# Mutational analysis of a minibinder against UPF0235 protein BEN49_17060

The target was UPF0235 protein BEN49_17060 from Hymenobacter.

Target sequence: MAILHLKAKPGSRTNQLLVGSGGAVTARLAAPAHDGQANAALQVLLAATFGLTKRDVTLLAGHTTPFKKVELAGLSDEDVVRVLAEL

Starting binder sequence: PPTKKEVEKKFDKLFEEGYKNKDIKTVQDMFNFFKKNFVPEFPFAGRKLEQVAVKAENYEPDEDDDDDDDDEDDERLFGFYLYSYRAIDSYFNQ

This is the structural model for those sequences.
């Protein structure tokens, strides 16, 4: 299992995962922030990015903030680093 | 003594409460909020909290973001958030 910390930006034009200098991760989400829509879009985006199902992507913290703590089942921390480096 | 998981769980809870209630809007707010509400329960954090706040004030957001709606305070808060996890990890893995 791996943990990913990221900043979510709901209400964007596209669904896109971005990795900045220093390794900081931002998720642009086309969904609005309310009613859990952005959180659901985040799970779909991360599942697609890491080759997982939505069931494998768990939001551990940040349900009501832009800063998300996400658990990715079936991956190591090194796997996450490798996938993020290819973005 | 508290475990890393207990410390992180309390950190997450306090941040979400403070952010949702608008008690945390800037790096200064986050520093003050955690000094009041986190450090008494976890005294080891007292020395590191100021270092984390200084690093967060110098956090540089990515220039490649095309969305002009970015709030500099939120970007620096994200820095504080990330640096706090690094500080907790460092303490428990010394």
């Amino acid at each position: 299992m791996a943990i990913l910390h990221l900043k979510a930006k709901p209400g964007s034009r596209t669904n896109q995962l971005l990795v900045g200098s220093g390794g900081a991760v931002t998720a642009r989400l086309a969904a609005p922030a309310h009613d859990g829509q952005a959180n659901a879009a985040l799970q779909v985006l991360l599942a697609a990015t890491f080759g997982l199902t939505k069931r494998d992507v768990t939001l551990l913290a940040g349900h009501t903030t832009p800063f998300k703590k996400v658990e990715l089942a079936g991956l190591s921390d090194e796997d996450v680093v490798r996938v993020l480096a290819e973005l | 003594p508290p475990t890393k998981k207990e410390v992180e769980k309390k950190f997450d809870k306090l941040f979400e409460e403070g952010y949702k209630n608008k008690d945390i809007k800037t790096v200064q707010d986050m520093f003050n909020f955690f000094k009041k509400n986190f450090v008494p329960e976890f005294p080891f954090a007292g020395r590191k909290l100021e270092q984390v706040a200084v690093k967060a004030e110098n956090y540089e957001p990515d220039e490649d973001d095309d969305d002009d709606d970015d709030d500099e305070d939120d970007e620096r808060l994200f820095g504080f958030y990330l640096y706090s996890y690094r500080a907790i990890d460092s303490y428990f893995n010394q």

All structures and outcomes described here were computed, and none was measured.

(1) The first design placed isoleucine at the binder's Phe15 and Glu16, histidine at Asp62 and tyrosine at Arg86, and ranked worse than the starting binder, which remained the template. Positions 16 and 62 lost their hydrogen bonds to target Thr64 and Ser21, and Ile15 scarcely reached target Phe67. Any of these losses could have contributed.

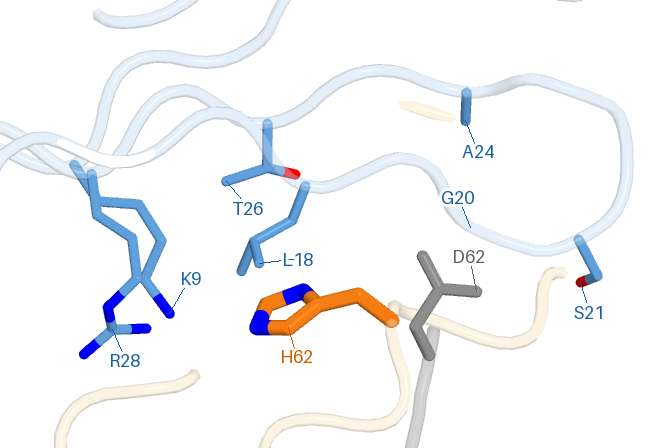
Histidine (orange) in place of Asp62 (gray), with target residues including Gly20 and Ser21 in blue. Only one of the repeated predictions is pictured each time, with dashes for its possible hydrogen bonds; the text counts only contacts that most of the models share.

(2) Asparagine in place of Lys20, with glutamate in place of Asp64, was predicted to improve binding. Asn20 hydrogen-bonded to target Thr64, which lysine had only grazed, whereas position 64 stayed peripheral, making the amide the likelier contributor. Binder Tyr81 also gained a hydrogen bond to the target's Lys68 backbone. Both mutations entered the template.

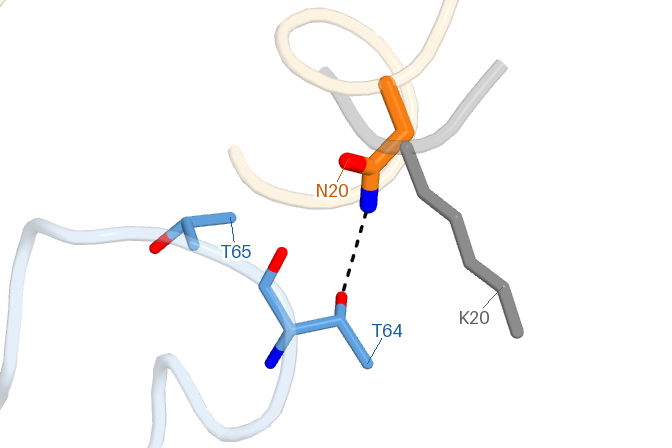
Asparagine in place of Lys20, beside target Thr64 and Thr65.

(3) With glutamate in place of Asp67 and arginine in place of Tyr85, predicted binding was much weaker. Glu67 preserved the salt bridge to target Arg28. Arg85 still met target His5 but brought positive charge beside target Lys69, whose salt bridge to binder Glu8 disappeared, suggesting unfavorable electrostatics.

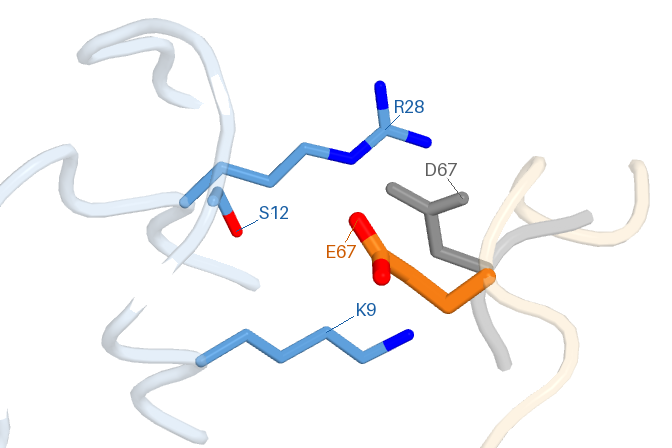
Glutamate in place of Asp67, near target Lys9 and Arg28.

(4) Aspartate in place of Glu16, glutamine in place of Asn20 and isoleucine in place of Glu75 together ranked worse. The shorter Asp16 lost its hydrogen bonds to target Thr64, although Gln20 bonded there. Uncharged Ile75 could not maintain the salt bridge to target Lys7.

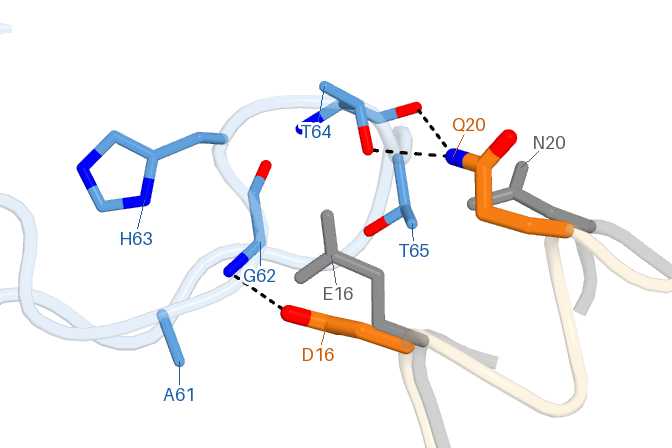
Aspartate and glutamine in place of Glu16 and Asn20, near target Gly62 and Thr64.

(5) Proline in place of Asp62, glutamate in place of both Asp65 and Asp74, and histidine in place of Phe78 were predicted to impair binding. Glu74 gained a salt bridge to target Lys7. However, Pro62 gave up hydrogen bonds to target Ser21, Glu65 lost salt bridges to target Lys9 and Arg28, and His78 no longer rested against target Leu6.

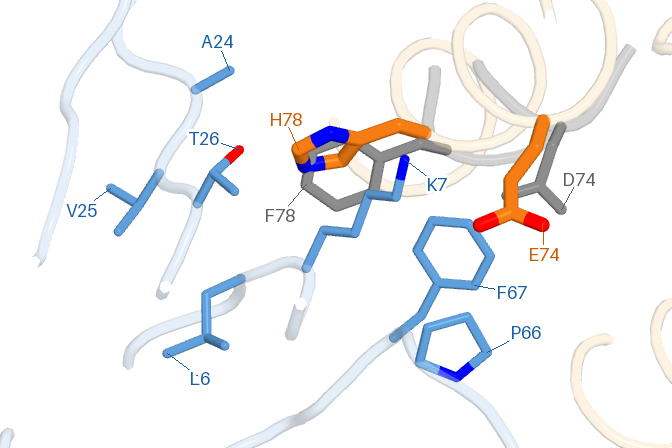
Histidine and glutamate in place of Phe78 and Asp74, near target Leu6, Lys7 and Phe67.

(6) A design with glutamine, glycine, serine and lysine in place of Glu64, Asp68, Asp70 and Leu82, respectively, was expected to be a much weaker binder. Removing the two loop aspartates eliminated their salt bridges to target Lys9 and Lys7. All four mutations made the binder less negative, which plausibly suited this basic surface poorly.

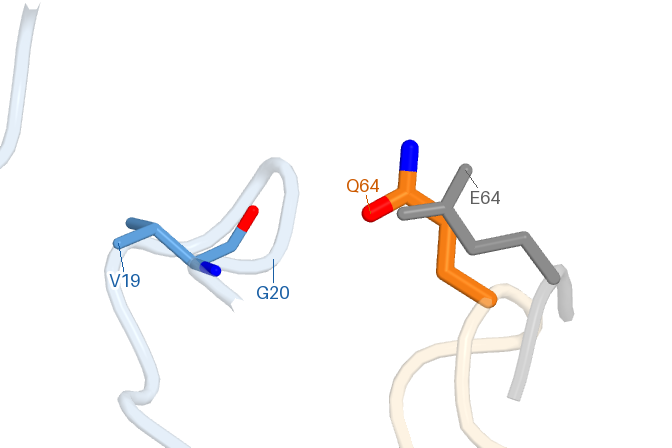
Glutamine in place of Glu64, near target Val19 and Gly20.

(7) Tryptophan in place of Phe15, with tyrosine in place of Arg86, was predicted to be tolerated, leaving the template unchanged. The larger ring lay against target Phe67 as phenylalanine had, and position 86 lost only a marginal contact with target Gly22.

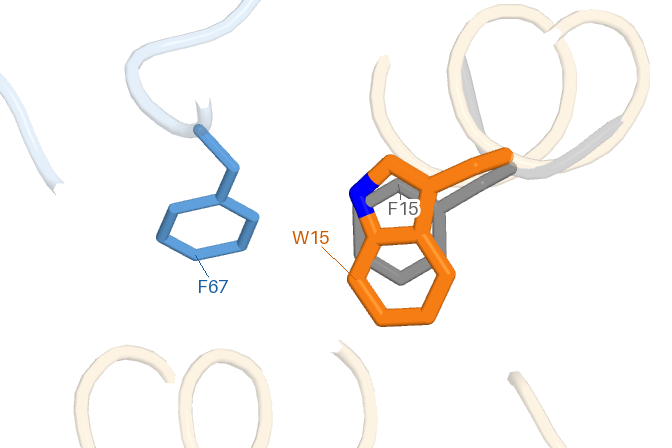
Tryptophan in place of Phe15, beside target Phe67.

(8) Aspartate in place of Glu16 and serine in place of Leu77 ranked far worse. Asp16 still hydrogen-bonded to target Thr64 but lost the backbone bonds to that loop. Ser77 remained against target Phe67, although a small polar side chain probably covered this ring less well than leucine.

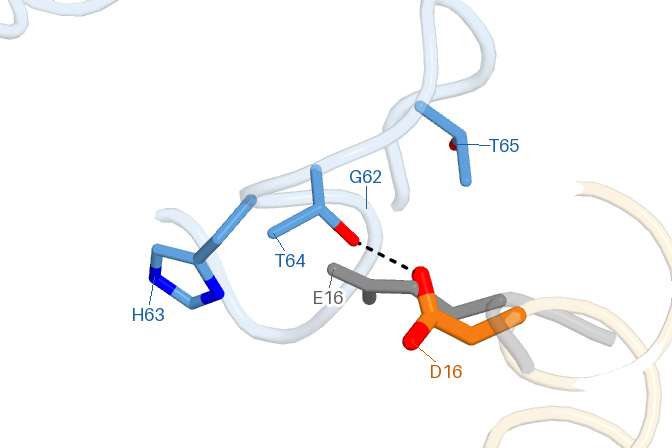
Aspartate in place of Glu16, along target Gly62 to Thr65.

(9) Tyrosine, arginine, histidine and glutamate in place of Asp12, Asp68, Phe78 and Leu82, respectively, were predicted to be strongly damaging. Tyr12 gained contact with target His5 but surrendered a salt bridge to target Lys69, and Arg68 lost another to target Lys9. His78 again failed to reach target Leu6.

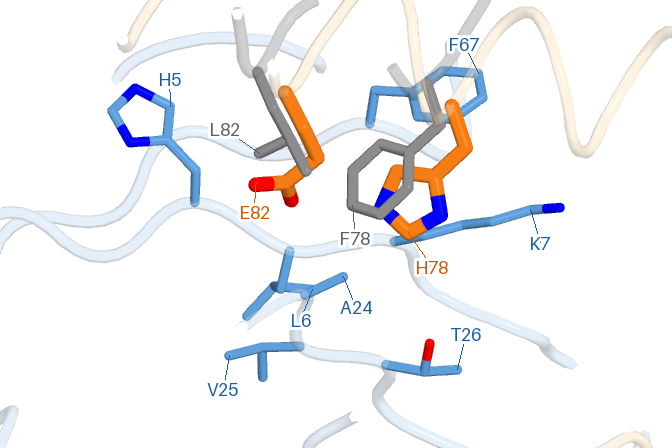
Histidine and glutamate in place of Phe78 and Leu82, near target Leu6, Ala24 and Phe67.

(10) With aspartate, phenylalanine, tyrosine and leucine in place of Glu8, Asp62, Asp67 and Phe78, respectively, predicted binding was weaker. The new aromatic rings settled against target Leu18, at the expense of side-chain bonds to target Ser21 and Arg28. The shorter Asp8 lost its salt bridge to target Lys69, and Leu78 lacked the contact with target Leu6.

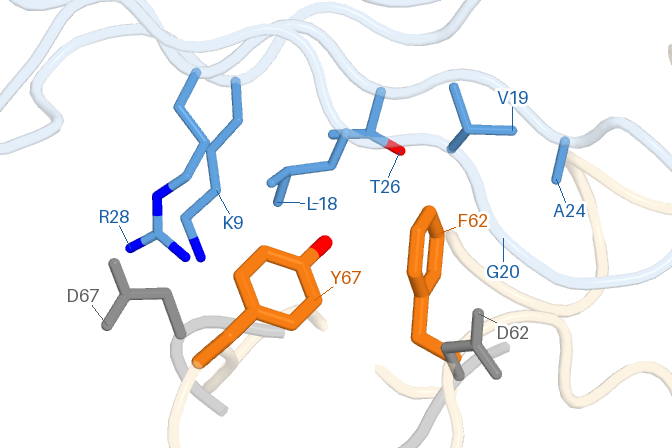
Phenylalanine and tyrosine in place of Asp62 and Asp67, near target Leu18 and Arg28.

(11) Aspartate in place of Asn20 and arginine in place of Leu77 were predicted to impair binding. Both retained their target partners, Thr64 and Phe67, but binder Glu16 lost several contacts. That loss, or placing a charge against a nonpolar ring, may have been responsible.

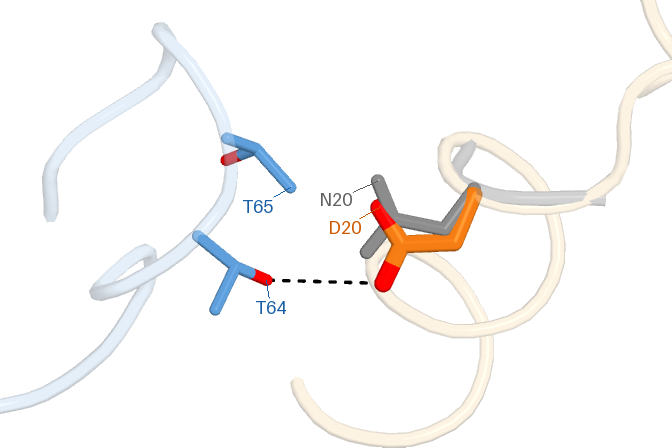
Aspartate in place of Asn20, beside target Thr64 and Thr65.

(12) Valine in place of Ile24, glutamate in place of Asp74 and histidine in place of Arg86 ranked better, and all joined the template. One methylene longer than aspartate, Glu74 formed a salt bridge with target Lys7 and lay against target Phe67. It was the likeliest contributor, since neither other residue made a lasting target contact.

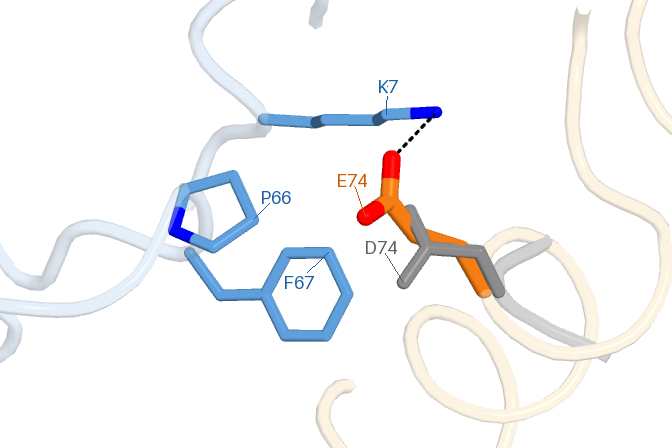
Glutamate in place of Asp74, near target Lys7, Pro66 and Phe67.

(13) Tryptophan in place of Asp70 and valine in place of Tyr81 made predicted binding much weaker. Tyrosine had contacted target His5 and Phe67 while hydrogen-bonding to the backbone of target Lys68 and Lys69; the small valine merely brushed the phenylalanine. Trp70 also forfeited a salt bridge to target Lys9.

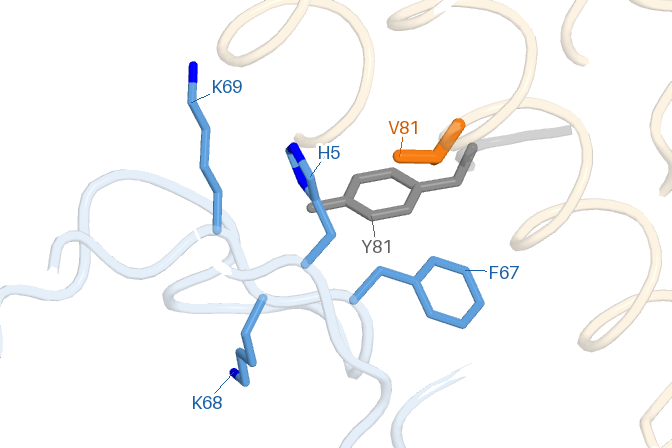
Valine in place of Tyr81, near target His5 and Phe67 to Lys69.

(14) Methionine in place of Phe15, aspartate in place of Glu16 and glycine in place of Asp23 ranked about level with the template and were not adopted. Met15 maintained contact with target Phe67, and position 23 lay outside the interface. Asp16 lost its hydrogen bonds to target Gly62 and Thr64, suggesting that these were dispensable in this combination.

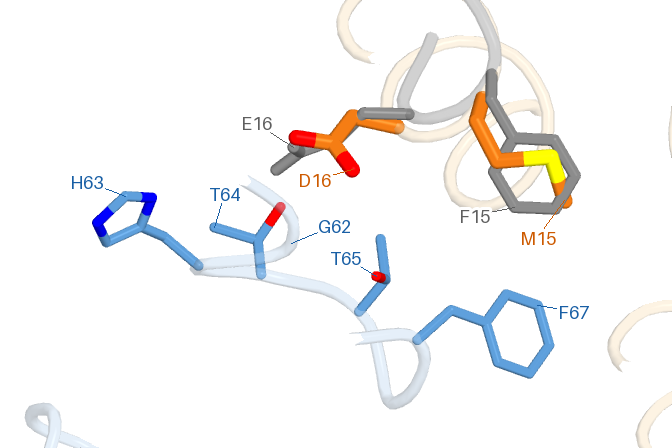
Aspartate and methionine in place of Glu16 and Phe15, near target Thr64, Thr65 and Phe67.

(15) Glycine in place of Pro1, methionine in place of both Phe15 and Gly79, and tyrosine in place of Phe31 were predicted to be advantageous and were carried forward. Only Met15 touched the target, at Phe67 as before. Binder Leu82 gained contact with target His5 while other interactions lapsed, so the contacts offered no clear explanation.

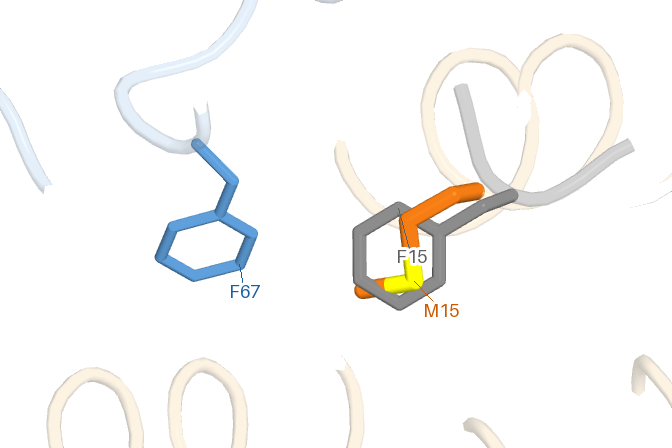
Methionine in place of Phe15, beside target Phe67.

(16) Arginine in place of both Lys5 and His86, lysine in place of Asn20 and tryptophan in place of Tyr81 ranked far worse. Lys20 still bonded to target Thr64, and the arginines made little or no contact. Trp81 packed broadly but lost the hydrogen bonds to target His5 and the Lys68 backbone, suggesting that bulk could not replace tyrosine's hydroxyl.

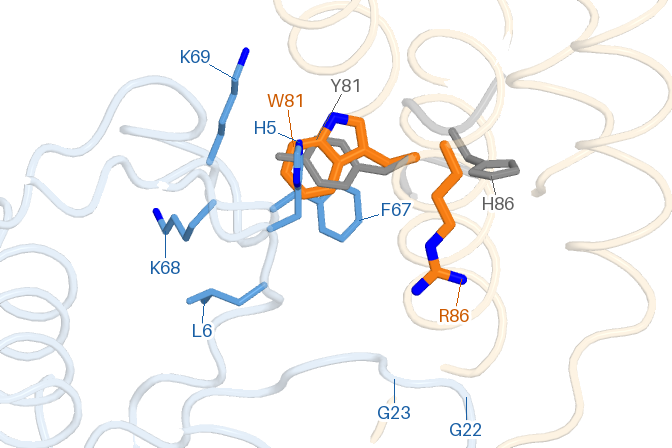
Tryptophan and arginine in place of Tyr81 and His86, near target His5, Gly22 and Lys68.

(17) Alanine in place of Asp68 and isoleucine in place of Phe78 were predicted to impair binding severely. Asp68 had no persistent target contact in this template, which pointed to position 78. There, isoleucine retained target Lys7 and Phe67 but, unlike the longer phenylalanine, missed target Leu6.

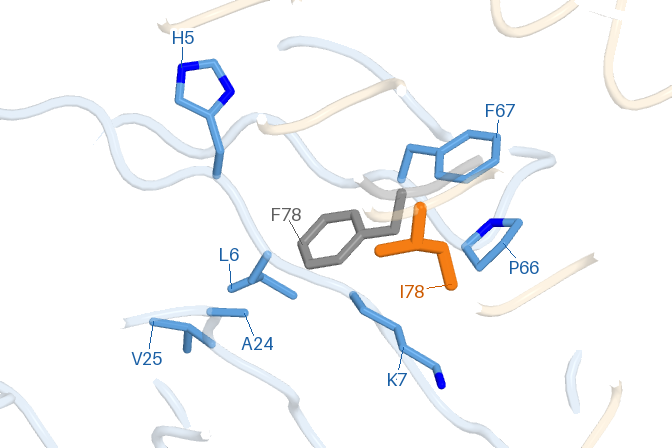
Isoleucine in place of Phe78, near target Leu6, Lys7 and Phe67.

(18) Methionine in place of Phe44, glutamate in place of Asp65 and alanine in place of Ser90 left predicted binding about the same. None of these positions engaged the target consistently before or after, and the template was retained.

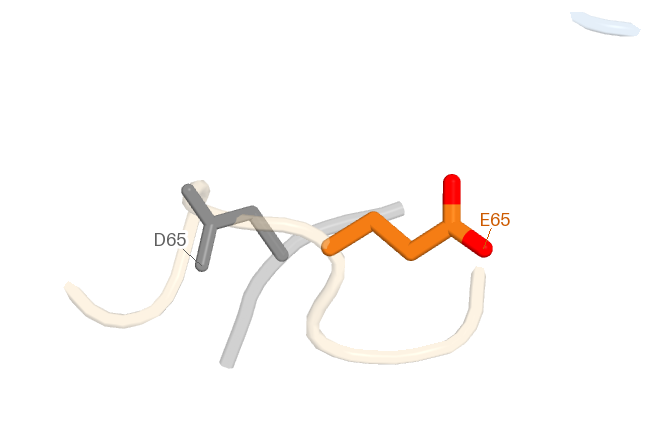
Glutamate in place of Asp65, with no target residue near enough to show.

Design 15, which included the mutations of designs 2 and 12, was the best overall. It ranked far better than the starting binder, and its interface was predicted with confidence.

Final binder sequence: GPTKKEVEKKFDKLMEEGYNNKDVKTVQDMYNFFKKNFVPEFPFAGRKLEQVAVKAENYEPDEEDDDDDDDEDEERLFMFYLYSYHAIDSYFNQ

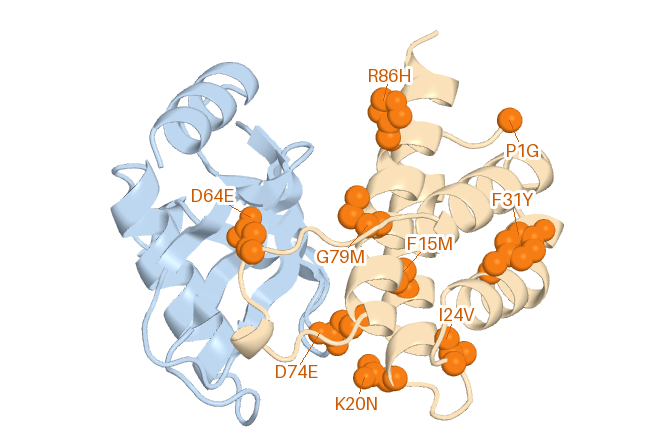
The final complex, with the target pale blue, the binder pale orange and side chains differing from the start as orange spheres.

Overall, the predictions favored a nonpolar cluster around target Phe67, formed by binder Met15, Tyr19, Leu77, Phe78 and Tyr81. Position 15 accepted phenylalanine, tryptophan or methionine. Positions 78 and 81 appeared stricter: of the residues tried, only Phe78 reached target Leu6, and only Tyr81 combined packing with hydrogen bonds to the target backbone. Because mutations always came in groups, these preferences remained inferences.

Around this cluster, the predictions favored hydrogen-bonding side chains at binder positions 16 and 20 for target Thr64, and at 62 for target Ser21. They also favored acids facing the target's lysines: binder Glu8 and Asp12 for Lys69, loop aspartates for Lys9, and Glu74 near Lys7, although that last salt bridge did not persist in the final model. They argued against replacing binder Phe78 or Tyr81, putting polar or charged residues at position 77, removing salt-bridging acids, or bringing positive charge beside target Lys69.